Client: What surface of the target does the binder cover?

Consultant: The target is an SCP2 domain-containing protein from Thermotogota, possibly just one domain of it. The surface in question combines helices, strands and loops, mostly toward the C-terminus. All structures and effects on binding here are computed estimates, unchecked by experiment.

Client: The target sequence is: MTAEKIARIIKEHFDEISVGDFSGTFQIIVHGETSEAFSFIFSEGKMEFAKGKIDNPDCTIETDEATFQALLEGTKRPMAAFMTGKLKVTGNLDLALKFGQMLG

The starting nanobody is: QVQLQESGGGLVQAGGSLRLSCTYSGQTSSISAAGWFRQAPGKERETVATIVFRYNYPQYADAVKGRFTISRDNAKDTVYLEMNSLKPEDTAVYYCASASAGHGGTFKRNWGQGTQVTVSS

Structure prediction before any mutation:
């Protein structure tokens, strides 16, 4: 899955739902043949998505490509993915759970 | 450390009801979420219901929506699964699980040992 495809899917998903007042910074690490890093920054009703690492994210979420794709496509719920060991979550759990609700 | 113990399983006729209980002990203040999962013979463990404590927001697998209800009693450190209109397809070992804060800020999962639910036709 390319960063370009990921960005398009995310933009379409978040254009369809209200972000509201949600604020937080998220580092997503997706493991495949190589590890890819992505960032989500929510501020003032806007979401910024980029490839790359950010300093001091509120949450870091590590997952594999298949799980990340399933989450983006809506075929797997974030809490279910976490409970089955498909997500490693570090940092502010409340923000991570709220972020997951926005995806699903 | 957090330990989980399920109870309330048993044999019930189709159309019947059961209430499962999951009592957690140990460092229970670190628990942020819990869920029920099930595994039928020869199948992979699947999600039944989850609940996030701070938001009191339950989520359900499509197969159990409208029939099962997950709830929490914070005073008793217990999470429940009310199962109504049971079907033979609901026969499985039911597991409770929790998400809790761990050392170093990484969240951890804890599992119970399971309780058998058998629904006869």
């Amino acid at each position: 899955m390319t960063a370009e495809k990921i960005a398009r899917i995310i933009k379409e998903h978040f254009d369809e739902i209200s972000v509201g007042d949600f604020s937080g910074t998220f580092q997503i690490i997706v493991h495949g043949e190589t590890s890819e890093a992505f960032s989500f920054i929510f501020s003032e009703g806007k979401m910024e998505f980029a490839k790359g690492k950010i300093d001091n994210p509120d949450c870091t979420i590590e997952t594999d490509e298949a799980t990340f794709q399933a989450l983006l496509e809506g075929t797997k719920r974030p809490m279910a993915a976490f409970m089955t060991g498909k997500l490693k979550v570090t940092g502010n759990l409340d923000l991570a759970l709220k972020f997951g609700q926005m995806l699903g | 450390q957090v330990q989980l113990q399920e109870s309330g399983g048993g044999l019930v006729q189709a159309g019947g009801s059961l209430r499962l209980s999951c009592t957690y002990s140990g460092q229970t203040s670190s628990i942020s979420a819990a869920g029920w999962f099930r595994q039928a013979p020869g199948k992979e463990r699947e999600t039944v219901a989850t609940i996030v404590f701070r938001y009191n927001y339950p989520q359900y697998a499509d197969a159990v929506k409208g029939r099962f209800t997950i709830s929490r009693d914070n005073a008793k450190d217990t999470v429940y699964l009310e199962m109504n209109s049971l079907k033979p397809e609901d026969t499985a070992v039911y597991y409770c699980a929790s998400a809790s804060a761990g050392h170093g800020g990484t969240f951890k999962r804890n599992w119970g040992q399971g309780t058998q639910v058998t629904v006869s036709s």

Consultant: Numbering runs sequentially along each chain, with no antibody scheme. Mutations are always in the binder, and each mutant is built from and compared with the reference, the best design so far. That is initially the starting nanobody, which has no reliable modelled pose, so its residues have no contacts to describe.

Client: Take Gly35 to Thr in CDR1, Arg54 to Phe in CDR2 and Thr106 to His in CDR3. Would swapping the reference for this mutant improve our hit?

Consultant: No, it is a predicted setback. The pose stays uncertain, and the loss cannot be pinned on any one mutation.

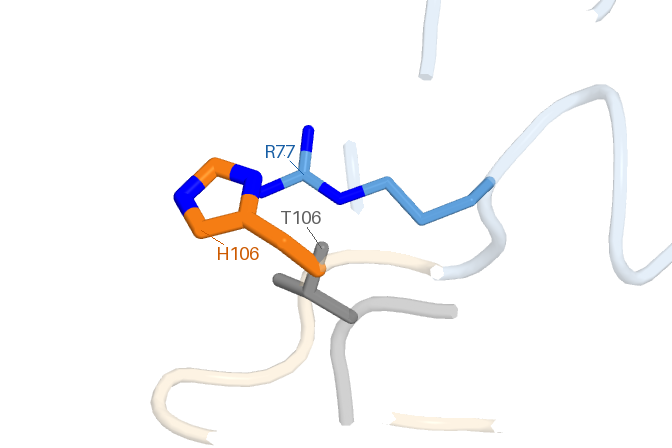
Thr106 to His near target Arg77, with the old binder laid onto the new pose, the old side chain in gray, the new in orange and target residues in blue. Here and below, any dashes link polar atoms that lie close in one sampled model; the text counts only contacts that most of the models share.

Client: Tell me whether Gly104 to Ser, in CDR3, leaves binding better or worse.

Consultant: Neither; predicted binding looks about equal. The serine makes no lasting contact with the target, which may be why it matters little.

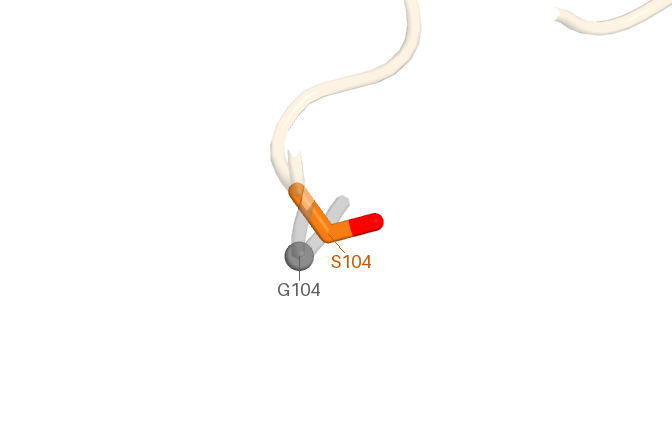
Gly104 to Ser, with no target residue near enough to draw.

Client: Should Thr50 to Val, in CDR2, be avoided?

Consultant: Yes, predicted binding drops. Valine keeps threonine's shape but replaces its hydroxyl with a methyl. The hydroxyl may be useful, though without a trustworthy pose no contact shows why.

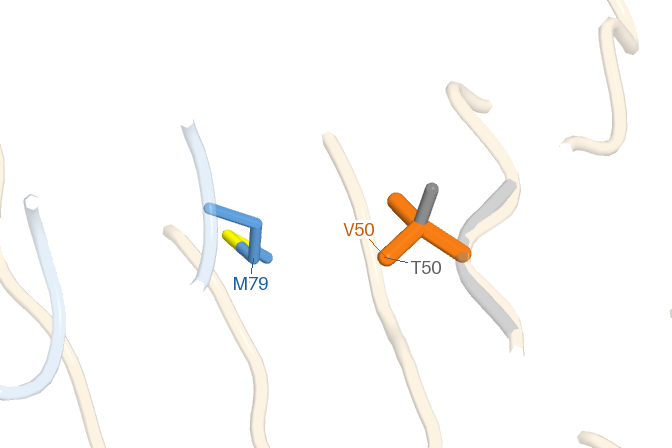
Thr50 to Val near target Met79, with the old binder laid onto the new pose.

Client: Is the interaction likely to be reinforced by Gln59 to Ile in CDR2, with Ala97 to Trp and Phe107 to Tyr in CDR3?

Consultant: No, it is predicted to stay much as it is. Despite the added hydrophobic bulk, the binder still finds no definite position.

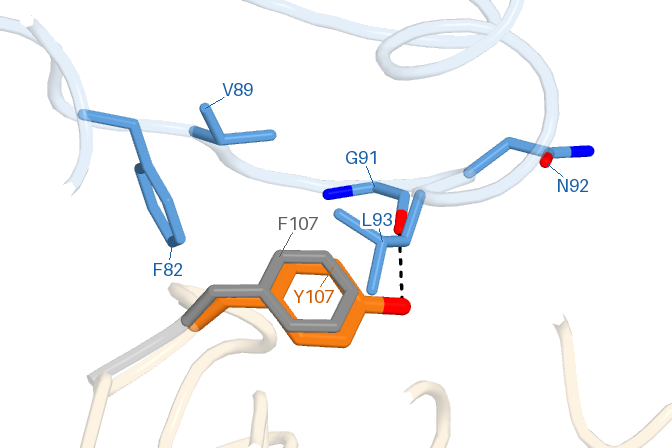
Phe107 to Tyr, with target Phe82, Val89, Gly91 and Leu93.

Client: Would Arg54 to Ser, in CDR2, give us a better hit?

Consultant: No, the prediction is a lateral change. The serine only grazes the target's Asp94, so arginine's charge seems dispensable in this background.

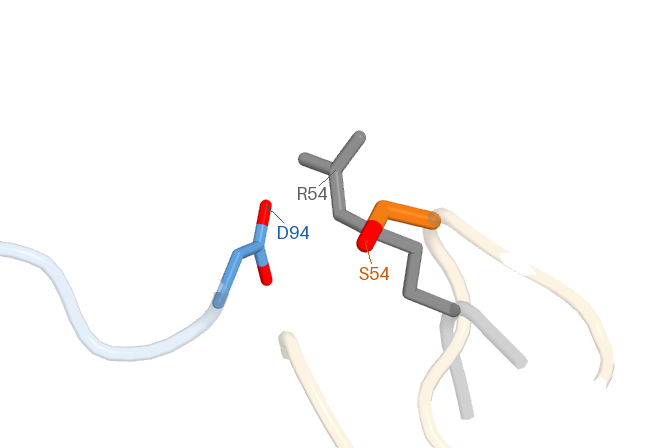
Arg54 to Ser, with target Asp94.

Client: Is binding better or worse with Tyr55 to Phe in CDR2, plus Ala99 to Val and Thr106 to Ser in CDR3?

Consultant: It is computed to be about equal. These are modest chemical changes, and the pose remains unresolved.

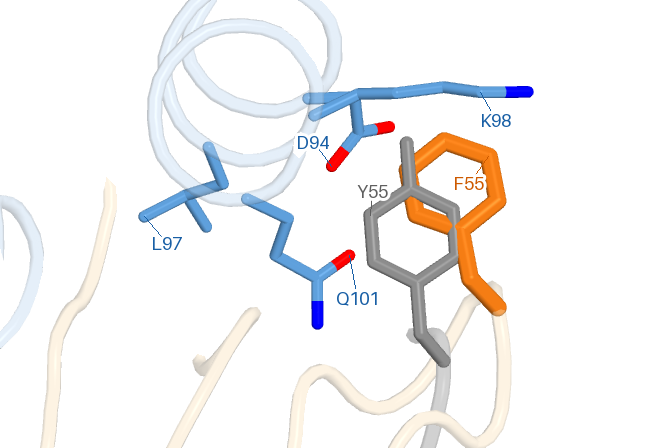
Tyr55 to Phe, with target Asp94, Leu97, Lys98 and Gln101.

Client: Should we steer clear of Ser98 to Thr, in CDR3?

Consultant: Not necessarily; it is predicted to be neutral. The threonine brushes the target's Met83, probably too lightly to count.

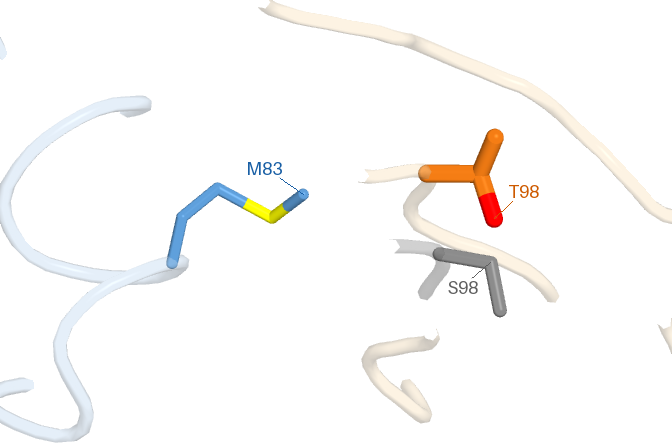
Ser98 to Thr, with target Met83.

Client: Is Gln59 to Trp, in CDR2, likely to strengthen the interaction?

Consultant: No, it is expected to leave it about as is. The large aromatic ring does not settle the binder into a dependable pose.

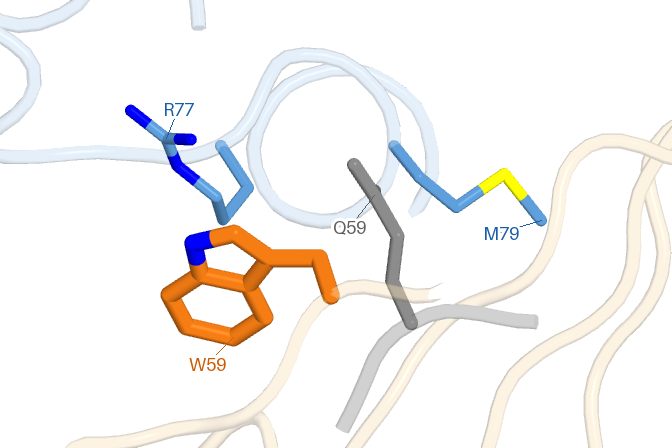
Gln59 to Trp, with target Arg77 and Met79.

Client: Would trading the reference for Thr50 to Ile, in CDR2, be an improvement?

Consultant: No, a predicted setback, again with no clear pose. Isoleucine and valine both remove the hydroxyl, which suggests that a purely hydrophobic side chain suits this position less well than threonine.

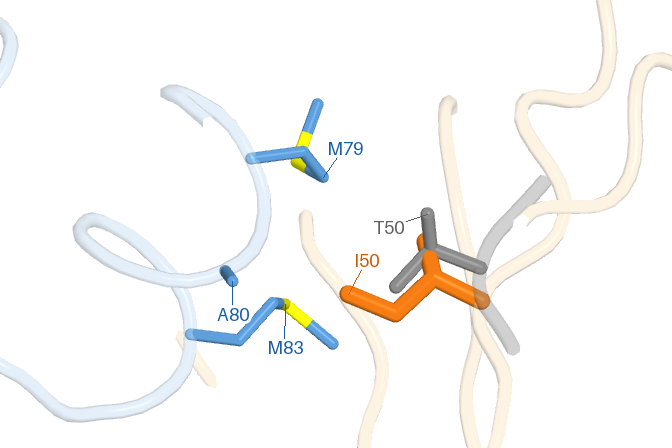
Thr50 to Ile, with target Met79, Ala80 and Met83.

Client: Tell me how binding fares with Tyr55 to Phe in CDR2, together with Phe107 to Tyr and Arg109 to Thr in CDR3.

Consultant: It is predicted to be better, and this mutant becomes the reference. There is now a credible pose. The binder's Phe55 rests against the target's Asp94. Its Tyr107 lies against the target's Phe82, Val89 and Leu93, and forms a backbone-to-backbone hydrogen bond with Val89. Its Thr109 packs against the target's Met83 and hydrogen-bonds to that residue's backbone.

A short polar side chain plausibly fits beside that methionine better than a long charged one. Still, none of these mutations appears alone, and Phe55 and Tyr107 each occur in an earlier neutral mutant, so the credit belongs to the set.

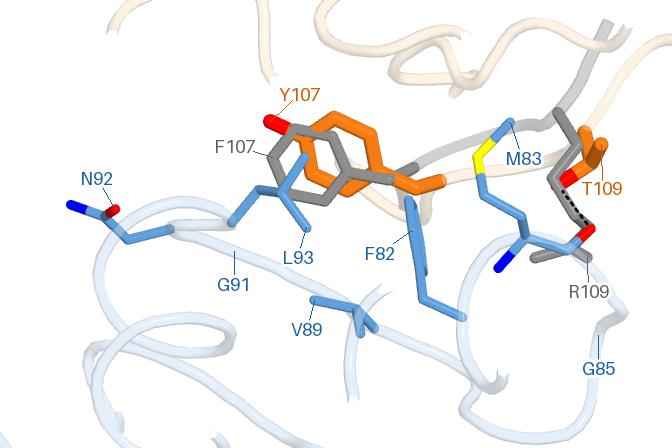
Phe107 to Tyr and Arg109 to Thr, with target Phe82, Met83, Val89 and Leu93.

Client: Consider Thr50 to Arg and Arg54 to Asn in CDR2, with Gly105 to Leu and Thr106 to Tyr in CDR3. In the reference, Thr50 sits against the target's Met79, and Arg54 forms a salt bridge with its Asp94. Gly105 shares a backbone hydrogen bond with the target's Gly91, while Thr106 touches its Lys88 and hydrogen-bonds to its Thr90. Should this combination be avoided?

Consultant: Yes, predicted binding drops sharply, and the defined pose is lost. Asparagine cannot keep the salt bridge, arginine brings charge and bulk beside a methionine, and the larger CDR3 residues may crowd the target's strand. Any of these could contribute.

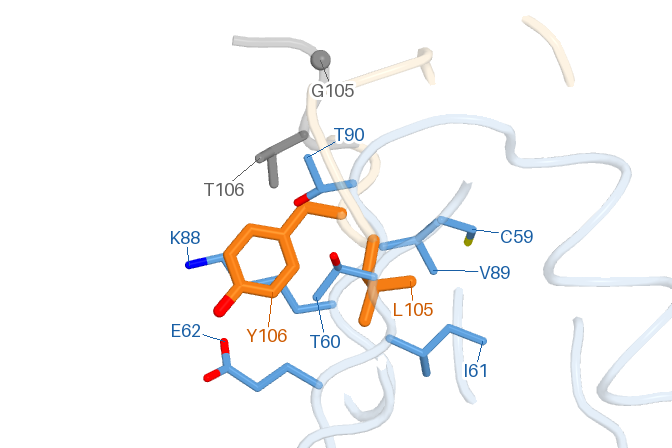
Thr106 to Tyr and Gly105 to Leu, with the mutant laid onto the earlier design's pose near target Glu62, Lys88, Val89 and Thr90.

Client: Take Ser32 to Met in CDR1, Tyr57 to Arg in CDR2, and Ala97 to Gln and Tyr107 to Gly in CDR3. Ser32, Tyr57 and Ala97 lightly touch the target's Leu93, Gln101 and Met83, respectively. Tyr107 has its contacts with the target's Phe82, Val89 and Leu93. Is the interaction likely to be reinforced?

Consultant: No, it is predicted to be severely undermined, with no reliable pose left. Removing the ring that covers that hydrophobic patch is a natural suspect, but the accompanying mutations may share the blame.

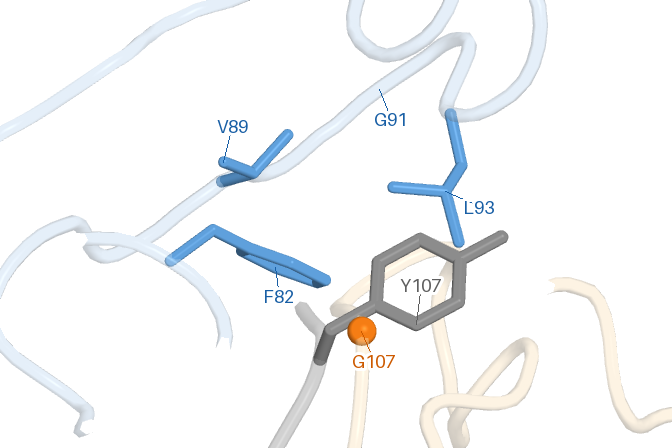
Tyr107 to Gly, with target Phe82, Val89, Gly91 and Leu93.

Client: Now take Ala33 to Pro in CDR1, Arg54 to Lys and Tyr57 to Phe in CDR2, and Thr106 to Arg in CDR3. Ala33 skims the target's Met79 and Met83, and Tyr57 its Gln101. Arg54 pairs with the target's Asp94, and Thr106 meets its Lys88 and Thr90. Would this mutant improve our hit?

Consultant: Yes, it is a predicted improvement and becomes the reference. Pro33 nestles among the target's Met79, Phe82, Met83 and Leu97. Lys54 keeps the salt bridge with the target's Asp94 and also packs against it, while Phe57 leans on its Gln101. Arg106 gives up the hydrogen bond to the target's Thr90, stays against its Lys88 and forms a salt bridge with its Glu62.

Elsewhere, the binder's Gln59 meets the target's Arg77, and Tyr107 hydrogen-bonds to the backbone of the target's Gly91. The binder's Gly105 loses its bond to that glycine, and Ala99 leaves the target's Met83. Fuller hydrophobic packing and the added charge pair probably outweigh the losses, though their shares are unknown.

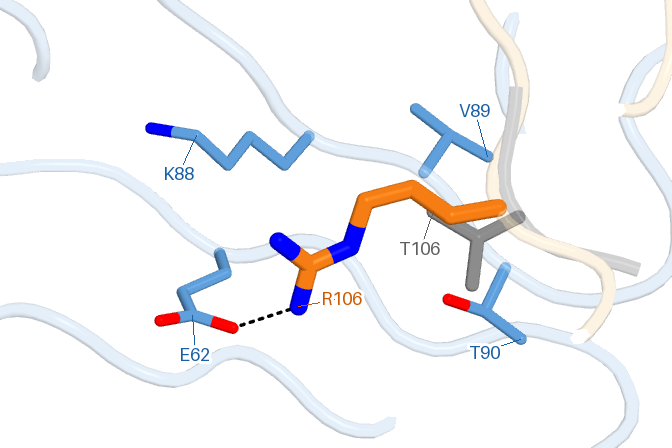
Thr106 to Arg, with target Glu62, Lys88, Val89 and Thr90.

Client: Pro58, in CDR2, has no consistent contact with the target. Does Pro58 to Ile leave binding better or worse?

Consultant: Better, by prediction, so it is carried forward. The contacts do not explain this: isoleucine has no consistent contact either, and the binder's Gln59 loses its packing against the target's Arg77. Replacing proline may relax the binder's backbone, but that is conjecture.

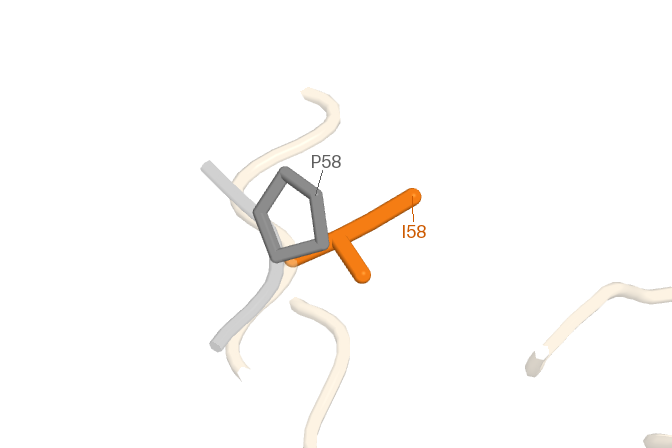
Pro58 to Ile, with no target residue within drawing range.

Client: Ala99, in CDR3, lies against the target's Phe82. Should Ala99 to Val be avoided?

Consultant: No, it boosts predicted binding and joins the reference. Valine touches both Phe82 and Met83 of the target, and the binder's Thr50 now reaches that methionine too. The extra methyl groups probably fill a small hydrophobic gap. The same mutation is part of an earlier neutral mutant, so its value may depend on the surrounding residues.

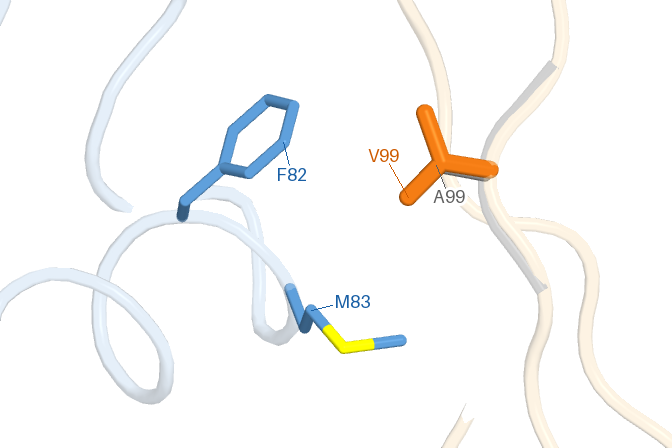
Ala99 to Val, with target Phe82 and Met83.

Client: With Val99 against the target's Phe82 and Met83, is Val99 to Tyr likely to reinforce the interaction?

Consultant: No, it is expected to weaken it greatly. Tyrosine keeps the target's Phe82 but trades Met83 for Leu93. The binder's Thr50 also loses the target's Met83, Tyr107 loses its Phe82, and Gln59 loses a hydrogen bond to the backbone of the target's Gly104. The space seems to fit valine better than alanine, but to be too small for an aromatic ring.

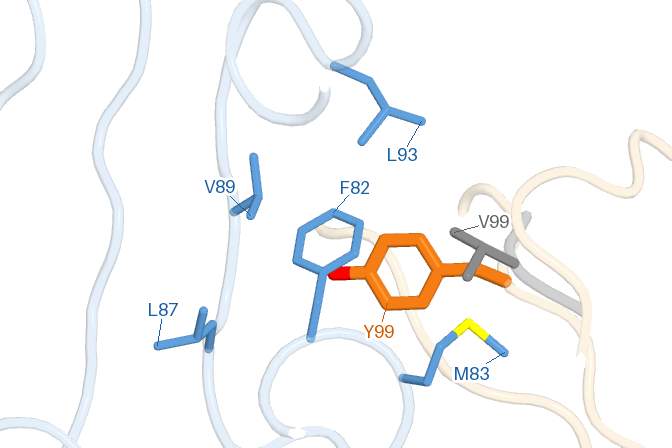
Val99 to Tyr, with target Phe82, Met83, Leu87, Val89 and Leu93.

Client: Which design comes out best overall?

Consultant: The one carrying Ala33 to Pro, Arg54 to Lys, Tyr55 to Phe, Tyr57 to Phe, Pro58 to Ile, Ala99 to Val, Thr106 to Arg, Phe107 to Tyr and Arg109 to Thr. It is predicted to bind far better than the start, with a confidently modelled interface.

Its sequence is: QVQLQESGGGLVQAGGSLRLSCTYSGQTSSISPAGWFRQAPGKERETVATIVFKFNFIQYADAVKGRFTISRDNAKDTVYLEMNSLKPEDTAVYYCASVSAGHGGRYKTNWGQGTQVTVSS

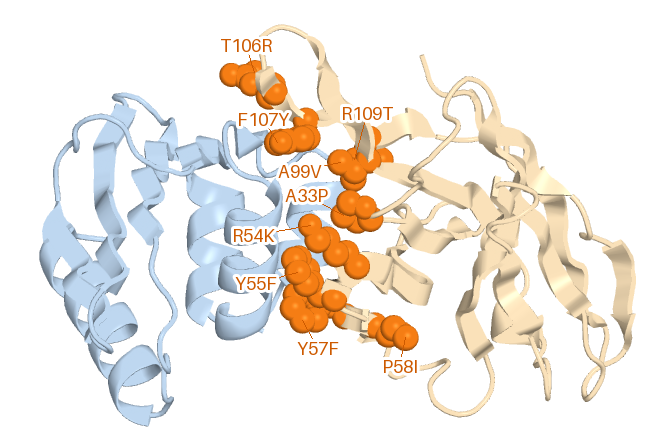
The whole final complex, with the target in pale blue, the binder in pale orange and side chains that differ from the start as orange spheres.

Client: So what does this target want from a binder?

Consultant: The predictions favor close-fitting cover for its hydrophobic patch of Met79, Phe82, Met83, Val89, Leu93 and Leu97. The binder supplies compact side chains at Pro33, Thr50, Val52, Val99 and Thr109, and an aromatic ring at Tyr107. Tyr107 and Thr109 also hydrogen-bond to the target's backbone, while framework Phe37 and Trp111 cover the target's Thr84.

Around that patch, the favored design offers positive charges, Lys54 for the target's Asp94 and Arg106 for its Glu62. Phe55 and Phe57 lie along the target's helix bearing Lys98 and Gln101, and Ile58 is preferred to proline for unclear reasons. Framework Lys65 sits near the target's like-charged Arg77, a possible weakness that no mutant probes.

The predictions argue against valine or isoleucine at binder position 50, at least in the starting design, and against tyrosine at 99. Less certainly, because these come only in combination, they discourage removing the ring at 107, dropping the charge at 54 once it pairs with the target's Asp94, or crowding position 105.